The target is the N-terminal domain-containing protein GspE of a bacterial type II secretion system, with this sequence: MKKSASKNSKEPKQSGDSSENKTLLGQILVELGYITIYQLDEALQIQREDNAKGLEQKALGQILLELGYCGPNQLIRGIQVQSEYRKVAPSED

The starting binder is an antibody Fv: VH: QVQLQQSGPRLVRPSQTLSLTCAISGDSISKRHIPWNWIRQSPSRGLEWLGYTLYYKGFHNDYAVSVKSRITVNPDTSRNQFTLQLNSVTPEDTALYYCARDGGRATLGYWGQGTLVTVSS VL: QSALTQPASVSGSPGQSITISCTGTSSDVGDYFDISWYQQHPDKAPKVLLYWDSYRPSGVSSRFSGSKSGNTASLTISGLQAEDQADYHCSSKGEGQRYVFGGGTKLTVL

Computed backbone of the complex, before any changes:
């Protein structure tokens, strides 16, 4: 879990491998039409709120499933596309 | 408990506009991220999704390709209801029309009672 | 836009098991979609029976089970009972929050 998405500006990372992949997965699910940008925004907000309260942080996919916005097979497809994206884009450590 | 009550005319002439209303109780039309749908059912085509309205930072709509040029779904927050307008109807639009709220998990969990609309001259 | 194909009718005797198929095409429904099933009695709106291929909502009997392999989802009703006589619809919620439905299957309990 590495490589940040292609970006022009610098951002501090909280951990080196997870938040960028969660954002990339969310964007892939929107691009596939499996969730709306508004549903993604809500799920990310829930994740941020859980972090702010010190609660156990759930993965974006888990939040989307719990909200019912995305089904298990659609999530699996998003993960597959994310993996293919890594094969095409160079990884950086 | 969520209840959806439908109303509107049951007979519409060809080329006119079909207009149906779905009144909501036990829930709000502006509840975030909950699509409010129109579906119709006929013996020849079975169940057919027509479109929805969805609230998140304003209302957003989407429609089935087959009716996209003729359909409008109008939310009304003050009356807690949403309407279907289907323009330029033909006898092929004769169907039992339902409104339905998303129930999560890619399901339509709450349905109105249905309105049989006949399009005939 | 019946992107999902179901048999028009199936029948069975009380106590038997029956299976209703729902087949999509790769362009509309496949491994990447999640199938729901609805039961519809005469003059009633459809009622959710299964979601995400095989999950049962609270209150749905374990006699109803679902599976999916490739482009075909299956609803199995075991221990068939008279009240199971109804129409059964499969559906998928795919791209853009849009629903597609199968043509429906009439189950007759003999």
């Amino acid at each position: 879990m590495k490589k940040s998405a292609s970006k022009n500006s610098k951002e501090p990372k909280q951990s080196g491998d997870s938040s960028e992949n969660k954002t990339l997965l969310g964007q892939i699910l929107v691009e596939l039409g499996y969730i709306t940008i508004y549903q993604l925004d809500e799920a990310l907000q829930i994740q941020r709120e859980d972090n702010a309260k010190g609660l156990e942080q759930k993965a974006l996919g888990q939040i989307l499933l719990e909200l019912g916005y995305c089904g298990p097979n659609q999530l699996i497809r998003g993960i597959q596309v994310q993996s293919e994206y890594r094969k095409v884009a160079p990884s950086e450590d | 408990q969520v209840q959806l009550q439908q109303s509107g005319p049951r007979l519409v002439r060809p080329s006119q506009t079909l207009s149906l209303t779905c009144a909501i109780s036990g829930d709000s039309i502006s509840k975030r991220h909950i699509p409010w749908n129109w579906i119709r059912q006929s013996p020849s085509r079975g169940l057919e999704w027509l479109g929805y309205t969805l609230y998140y930072k304003g209302f957003h709509n989407d429609y089935a390709v087959s009716v996209k040029s003729r359909i409008t779904v109008n939310p009304d927050t003050s009356r807690n209801q949403f309407t279907l307008q289907l323009n330029s109807v033909t006898p092929e639009d004769t169907a039992l029309y339902y409104c339905a709220r998303d129930g999560g998990r890619a399901t339509l969990g709450y349905w109105g009672q249905g309105t049989l609309v006949t399009v005939s001259s | 836009q019946s992107a999902l194909t179901q048999p028009a009718s199936v029948s069975g005797s009380p106590g038997q098991s029956i299976t209703i198929s729902c087949t999509g095409t790769s362009s509309d429904v496949g491994d990447y979609f999640d199938i729901s099933w609805y039961q519809q009695h005469p003059d009633k709106a459809p009622k959710v029976l299964l979601y995400w291929d095989s999950y049962r909502p609270s209150g749905v009997s374990s006699r109803f089970s679902g599976s999916k392999s490739g482009n075909t989802a299956s609803l199995t009703i075991s221990g068939l009972q008279a009240e199971d006589q109804a129409d059964y619809h499969c559906s998928s919620k795919g791209e853009g929050q849009r629903y597609v439905f199968g043509g429906g299957t009439k189950l007759t309990v003999l």

The site is mostly helical, with short connecting loops. The heavy chain meets the target helix carrying Y38, D41 and E42. The light chain covers G71, P72 and the helix continuing through N73, Q74 and R77, while its CDR-L3 reaches the loop from G33 to T36.

All structures and binding effects described here are computed predictions rather than measurements. Numbering runs sequentially along each chain, not by an antibody scheme, and residues without a heavy-chain or light-chain label belong to the target. Each round is compared with the parent, the best design so far.

Round 1 makes light-chain F33Y in CDR-L1, where the phenylalanine hydrogen-bonds to N73 through its backbone. Predicted binding is unchanged, and the parent stays. The tyrosine keeps that bond and rests against Y34, but light-chain W52 loses touch with L65, so gain and loss may cancel.

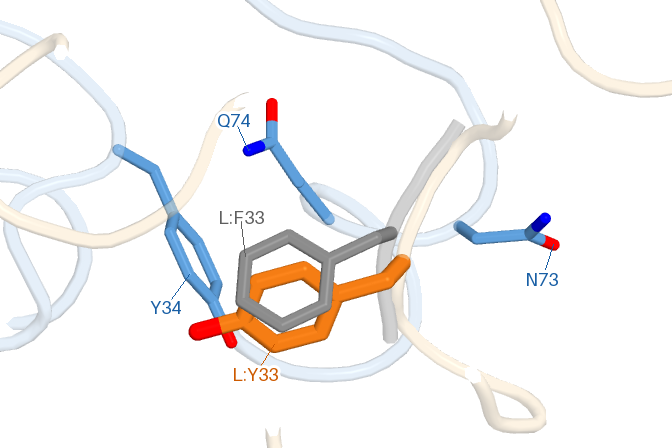
Light-chain F33Y, with the old side chain gray, the new one orange, and target residues Y34, N73 and Q74 blue. Each close-up shows one of several predicted models, with close polar atoms joined by dashes; only those that persist from model to model count as bonds in the text.

Round 2 replaces the same phenylalanine, backbone-bonded to N73, with light-chain F33A. Predicted binding is improved, and this becomes the parent. The backbone bond survives, light-chain Y32 now packs and hydrogen-bonds with Q80, and heavy-chain L54 meets Y38. Removing a ring with no steady contact of its own probably lets the surrounding loops settle against the target.

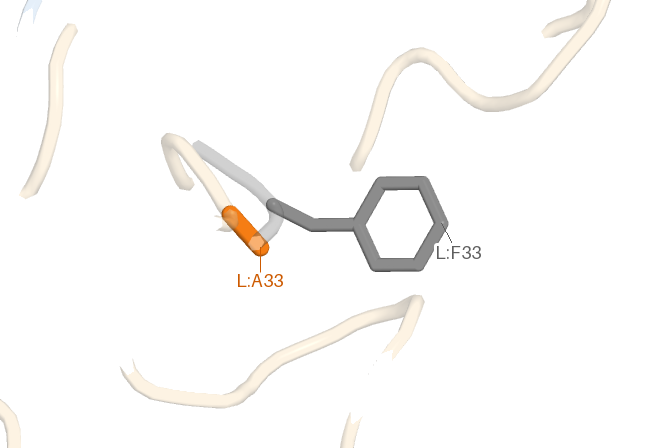
Light-chain F33A, with the old binder superimposed on the new pose and no target residue near enough to draw.

Round 3 tries heavy-chain G26F, at a CDR-H1 glycine with no steady target contact. Predicted binding is unchanged, so the mutation is dropped. The phenylalanine finds no partner either. The pose shifts, gaining hydrogen bonds to the backbones of E42 and Y69 while giving up contacts at T36, Y38 and G68, apparently an even trade.

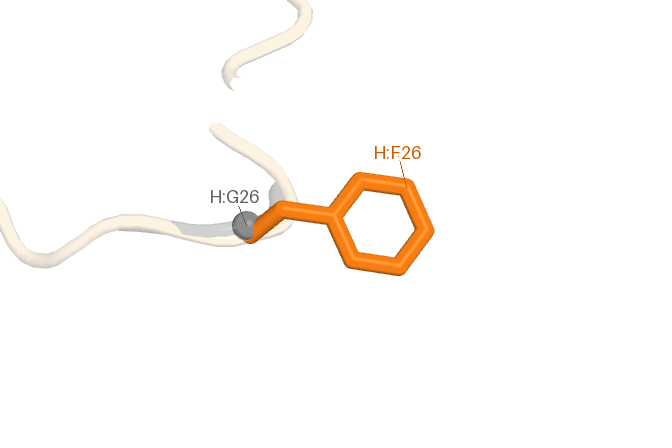
Heavy-chain G26F, with the old binder overlaid on the new pose and no target residue in range.

Round 4 combines heavy-chain K31T and H33N in CDR-H1 with light-chain W52Y in CDR-L2. The lysine has no steady contact, the histidine packs and hydrogen-bonds with E42, and the tryptophan covers L65, G71 and P72. Predicted binding is improved, and all three are carried forward. The asparagine bonds to E42 and the Y38 backbone while fitting against Y38 and Q39, and neighbouring heavy-chain R32 gains a salt bridge to E42. The tyrosine holds G71 and P72 but not L65. The richer polar network on the acidic helix is a plausible cause, though no mutation is tested alone.

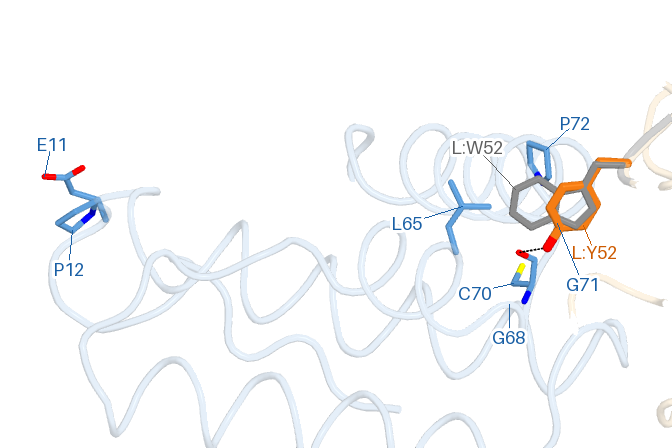
Light-chain W52Y, with target residues including L65, G71 and P72.

Round 5 changes CDR-L3 with light-chain K93Q, E95I and G96M. The lysine grazes Q74, the glutamate lies against G33, and the glycine makes a backbone-to-backbone hydrogen bond with G33. With predicted binding unchanged, the parent is kept. The new residues make the same contacts, although light-chain Q97 loses its bond to the Y34 backbone. This stretch seems to rely more on its main chain than its side chains.

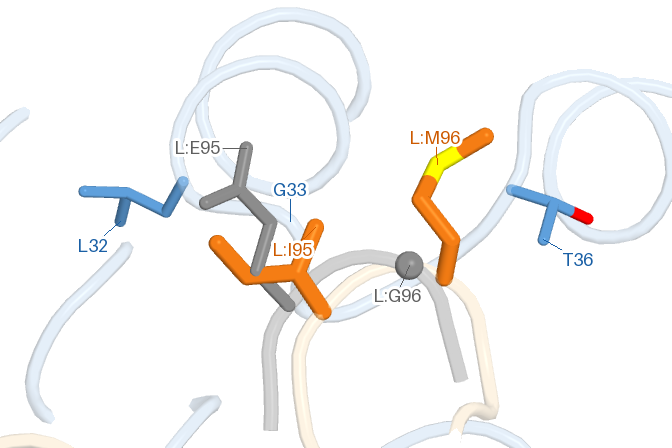
Light-chain E95I and G96M beside target L32, G33 and T36.

Round 6 pairs light-chain Y32L and Q97A. The tyrosine lies along R77 and Q80 and hydrogen-bonds to the latter; the glutamine bonds to the Y34 backbone and rests on T36. Predicted binding is greatly reduced, and neither is kept. Leucine retains only R77, and alanine hardly reaches T36. Neither side chain can hydrogen-bond, and loosening two loops at once may explain the size of the loss.

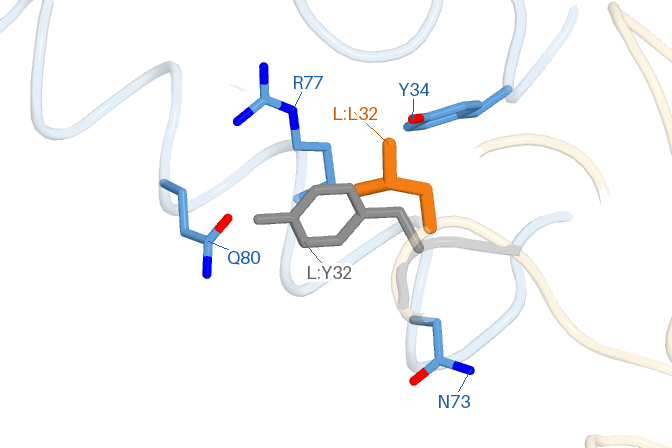
Light-chain Y32L with target Y34, N73, R77 and Q80.

Round 7 makes heavy-chain A106S in CDR-H3, where the alanine only brushes G68. This leaves predicted binding unchanged and the parent in place. The serine is just as marginal, and its hydroxyl finds no target partner. Light-chain Q97 again loses its Y34 bond, which suggests that this bond alone is dispensable.

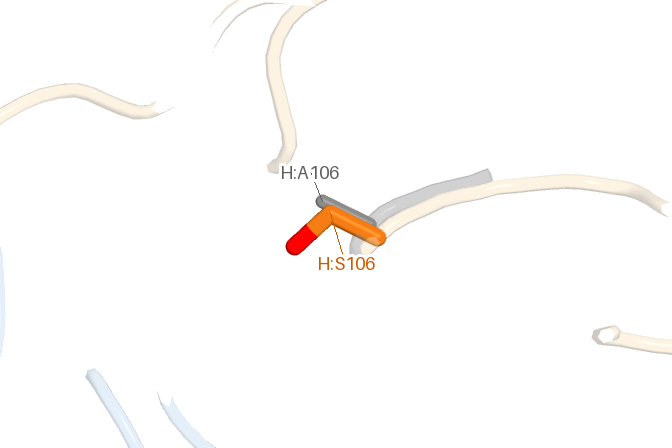
Heavy-chain A106S, with no target residue close enough to show.

Round 8 brings light-chain D31H and Y32D. The aspartate being replaced skims N73, and the tyrosine spans R77 and Q80. Predicted binding is reduced, so the parent stands. The histidine still only skims N73, while the new aspartate forms a salt bridge with R77 and loses Q80. A charge pair may not repay the cost of stripping water from a carboxylate here, though the histidine could share the blame.

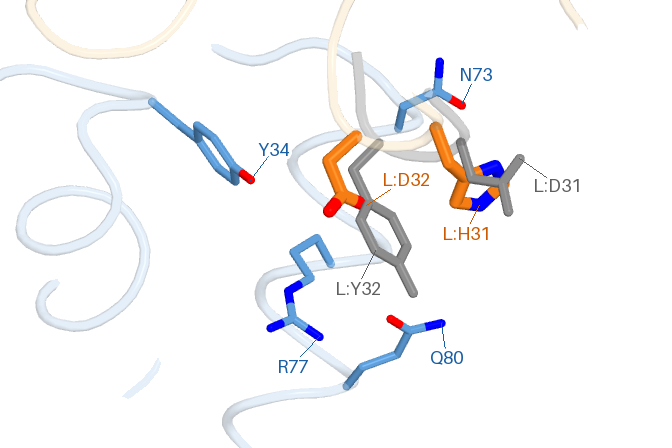
Light-chain D31H and Y32D near target Y34, N73, R77 and Q80.

Round 9 couples heavy-chain N33Y with light-chain Y32T. The asparagine sits among Y38, Q39 and E42, and the old tyrosine on R77 and Q80. Predicted binding is sharply reduced, and the pair is discarded. The complex cannot be modelled with confidence, so there are no new contacts to interpret. Crowding by a large ring in the asparagine's place is only a guess.

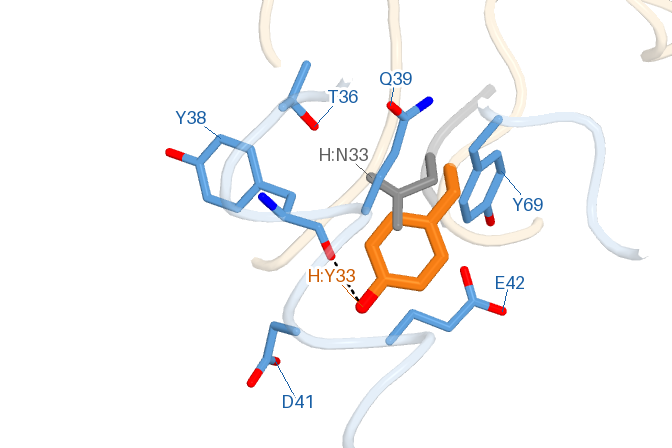
Heavy-chain N33Y, with target residues including Y38, Q39, E42 and Y69.

Round 10 joins heavy-chain R105S to light-chain E95R and Q97S. The CDR-H3 arginine pairs its backbone with that of G68, the glutamate touches G33, and the glutamine holds Y34 and T36. Predicted binding is reduced, and none is retained. The new arginine still touches G33, but the heavy-chain serine loses the G68 bond and the light-chain serine merely grazes Q39. As in round 6, shortening light-chain Q97 is a reasonable suspect, without being isolated.

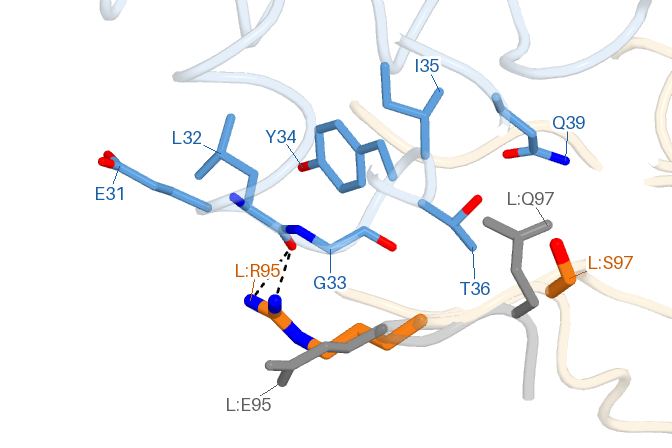
Light-chain Q97S and E95R against target E31 through T36 and Q39.

Round 11 tests heavy-chain R32N with light-chain Y52L. The arginine forms the salt bridge to E42, and the tyrosine lies over G71 and P72. Predicted binding is reduced; the parent remains. The asparagine scarcely reaches E42 or Y69, and the leucine scarcely reaches P72. Elsewhere, contacts appear at Y69 and Q74 and the Q80 bond goes. A branched side chain probably covers the glycine-proline surface less well than a flat ring, though the lost salt bridge may contribute.

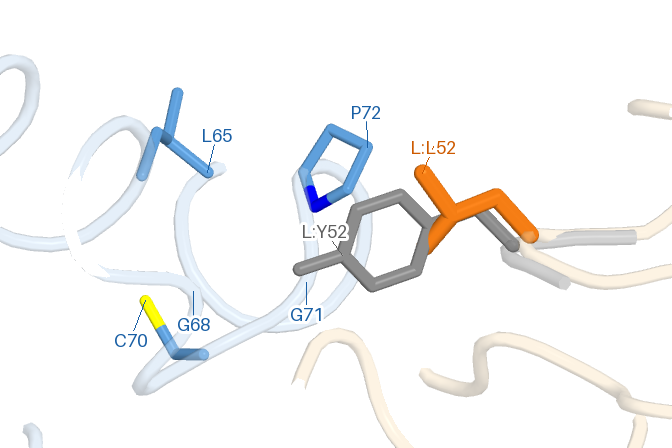
Light-chain Y52L with target L65, G68, C70, G71 and P72.

Round 12 makes heavy-chain N33L and Y56H. The asparagine bonds to E42 and the Y38 backbone, while the CDR-H2 tyrosine lies against Y38, D41 and E42 and bonds to D41. Predicted binding is reduced, and both are set aside. Leucine packs in the same place and reaches Y69, but makes no hydrogen bonds; histidine keeps Y38 and D41 but loses E42. Heavy-chain R32 also loses its packing against E42, and heavy-chain R105 its G68 bond. Hydrophobic contact appears a poor substitute for polar pairing on this helix.

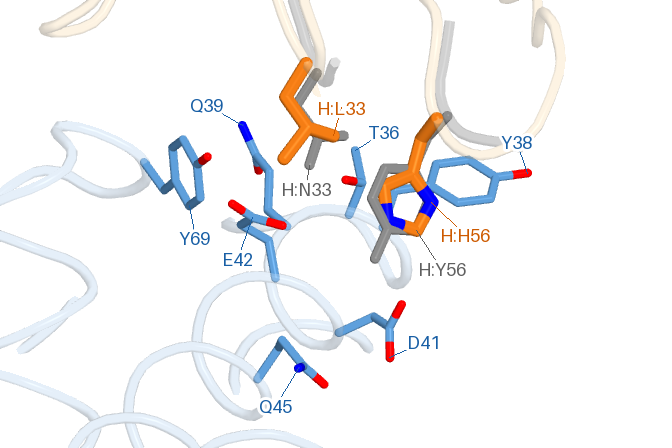
Heavy-chain N33L and Y56H, with target residues including Y38, D41, E42 and Y69.

Round 13 introduces heavy-chain R32Q and light-chain G94I, replacing the arginine paired with E42 and a glycine at the edge of G33. Predicted binding comes out unchanged, and the parent is retained. The glutamine only brushes Y69, the isoleucine has no steady contact, and light-chain Q97 loses its Y34 bond. The E42 salt bridge thus looks expendable in this setting, which points toward the leucine as the problem in round 11.

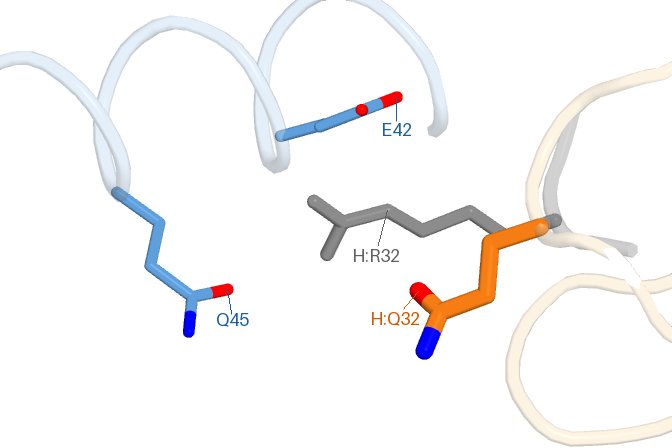
Heavy-chain R32Q near target E42 and Q45.

Round 14 tries light-chain A33N, where the alanine's backbone bonds to N73. Predicted binding is unchanged, so alanine stays. The asparagine loses that bond and just reaches Q74, and light-chain Y32 loses its bond to Q80. The contacts do not explain the tolerance, but with rounds 1 and 2 it suggests a preference for smaller side chains over aromatic ones.

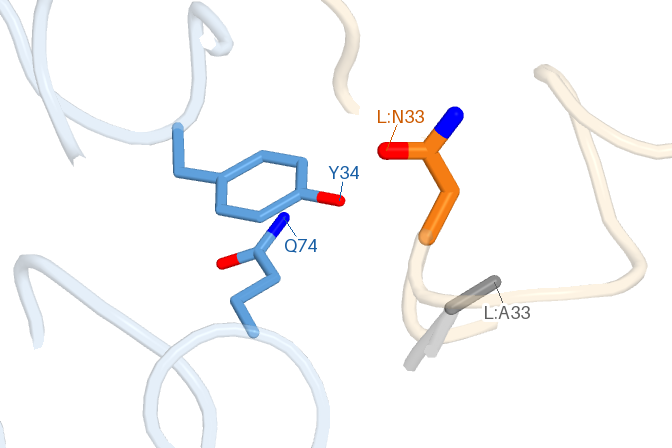
Light-chain A33N beside target Y34 and Q74.

Round 15 makes light-chain Y52M, replacing the ring that lies over G71 and P72. Predicted binding is reduced, and the mutation is dropped. Methionine keeps P72 but loses G71, and light-chain Q97 leaves T36; new contacts at Q39, Y69 and Q74 evidently do not compensate. As a single mutation, this is the clearest sign that the position prefers an aromatic face, which can lie flat against glycine backbone and a proline ring.

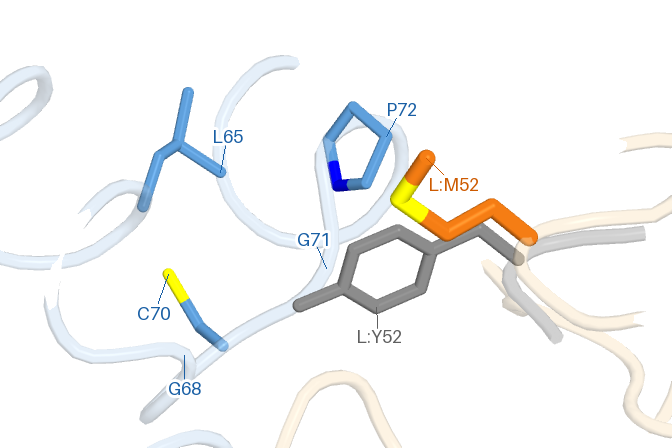
Light-chain Y52M facing target L65, G68, C70, G71 and P72.

Round 16 combines light-chain Y32Q and Y52W. The first tyrosine contacts R77 and Q80, the second G71 and P72. Predicted binding is improved, making this the new parent. Glutamine keeps only R77, the restored tryptophan adds L65 to G71 and P72, and light-chain D34 regains a hydrogen bond to the Q74 backbone. The broader ring is an attractive explanation, although the two effects cannot be separated. Contact with Q80 is apparently not required.

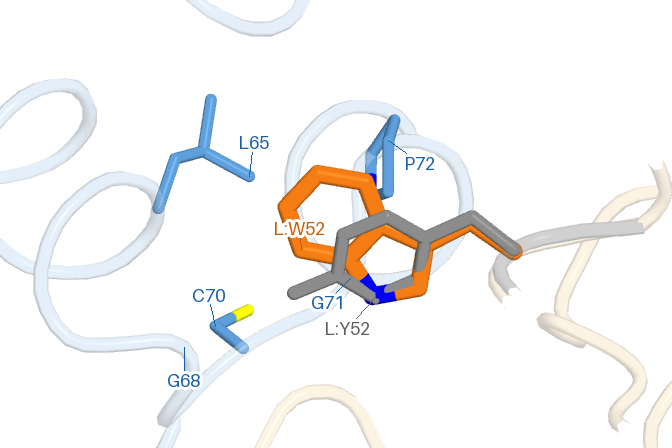
Light-chain Y52W with target L65, G68, C70, G71 and P72, the old binder superimposed on the new pose.

Round 17 makes heavy-chain R32Q and L54K together with light-chain W52Y. The arginine pairs with E42, the CDR-H2 leucine lightly touches Y38, and the tryptophan covers L65, G71 and P72. Predicted binding is greatly reduced, and the parent stands. No reliable pose emerges to explain why. The glutamine and tyrosine have each been tolerated in other combinations, so suspicion falls on a lysine charge near Y38, or on the three together.

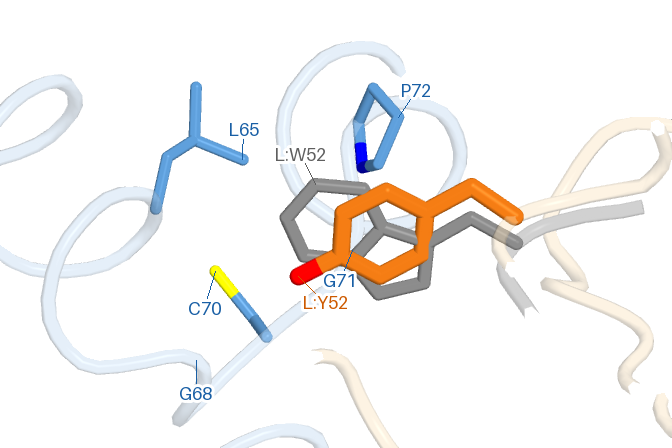
Light-chain W52Y alongside target L65, G68, C70, G71 and P72.

Round 18 pairs heavy-chain R32I with light-chain D34S. The arginine bridges to E42, while the CDR-L1 aspartate tucks against G71 and N73, bonding to the N73 side chain and the backbones of N73 and Q74. Predicted binding is reduced, and neither is adopted. Isoleucine touches E42 without a salt bridge, and serine hardly reaches G71 or Q74. CDR-L1 rearranges its contacts, and CDR-L3 loses its bonds to G33 and Y34. A carboxylate suits the exposed backbone amides at the start of a helix, so its removal is the likelier cause.

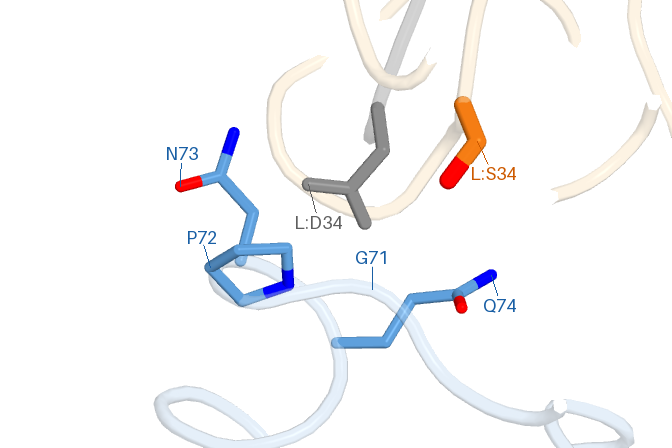
Light-chain D34S with target G71, P72, N73 and Q74.

The best design overall is the one from round 16: VH: QVQLQQSGPRLVRPSQTLSLTCAISGDSISTRNIPWNWIRQSPSRGLEWLGYTLYYKGFHNDYAVSVKSRITVNPDTSRNQFTLQLNSVTPEDTALYYCARDGGRATLGYWGQGTLVTVSS VL: QSALTQPASVSGSPGQSITISCTGTSSDVGDQADISWYQQHPDKAPKVLLYWDSYRPSGVSSRFSGSKSGNTASLTISGLQAEDQADYHCSSKGEGQRYVFGGGTKLTVL

It differs from the start by heavy-chain K31T and H33N and light-chain Y32Q and F33A. Its predicted binding is greatly improved over the start, and its interface is modelled with moderate confidence.

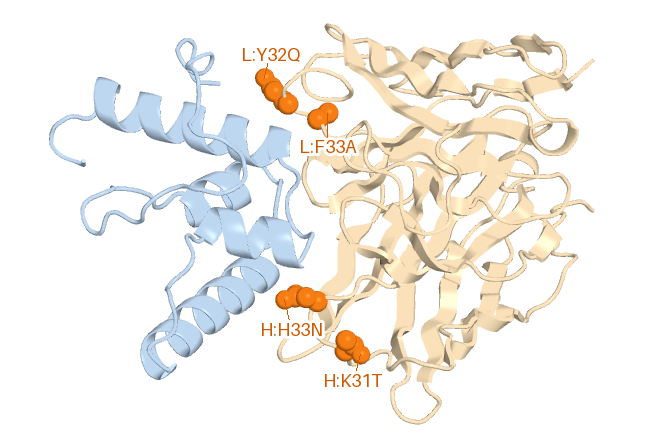
The whole final complex, with the target pale blue, the binder pale orange, and side chains that differ from the start as orange spheres.

On the acidic helix, the predictions favor polar partners: a compact hydrogen-bonding residue such as heavy-chain N33 for E42 and the Y38 backbone, with heavy-chain Y56 across Y38 and D41. Heavy-chain K57 pairs with D41 and heavy-chain H60 with Y38, though neither is varied. The salt bridge from heavy-chain R32 appears optional.

Around G71 and P72, they favor an aromatic ring at light-chain 52, tryptophan in the best design, and light-chain D34 to cap the helix at N73 and Q74. Light-chain 33 does best when small, and glutamine serves at light-chain 32 against R77. CDR-L3 tolerates varied side chains near G33, but seems to need the reach of light-chain Q97 toward T36.

The predictions argue against a bulky ring at light-chain 33 or an aliphatic side chain at light-chain 52. With less certainty, because the mutations come in groups, they also disfavor leucine or tyrosine at heavy-chain 33, lysine at heavy-chain 54, leucine, aspartate or threonine at light-chain 32, and shortening light-chain D34 or Q97.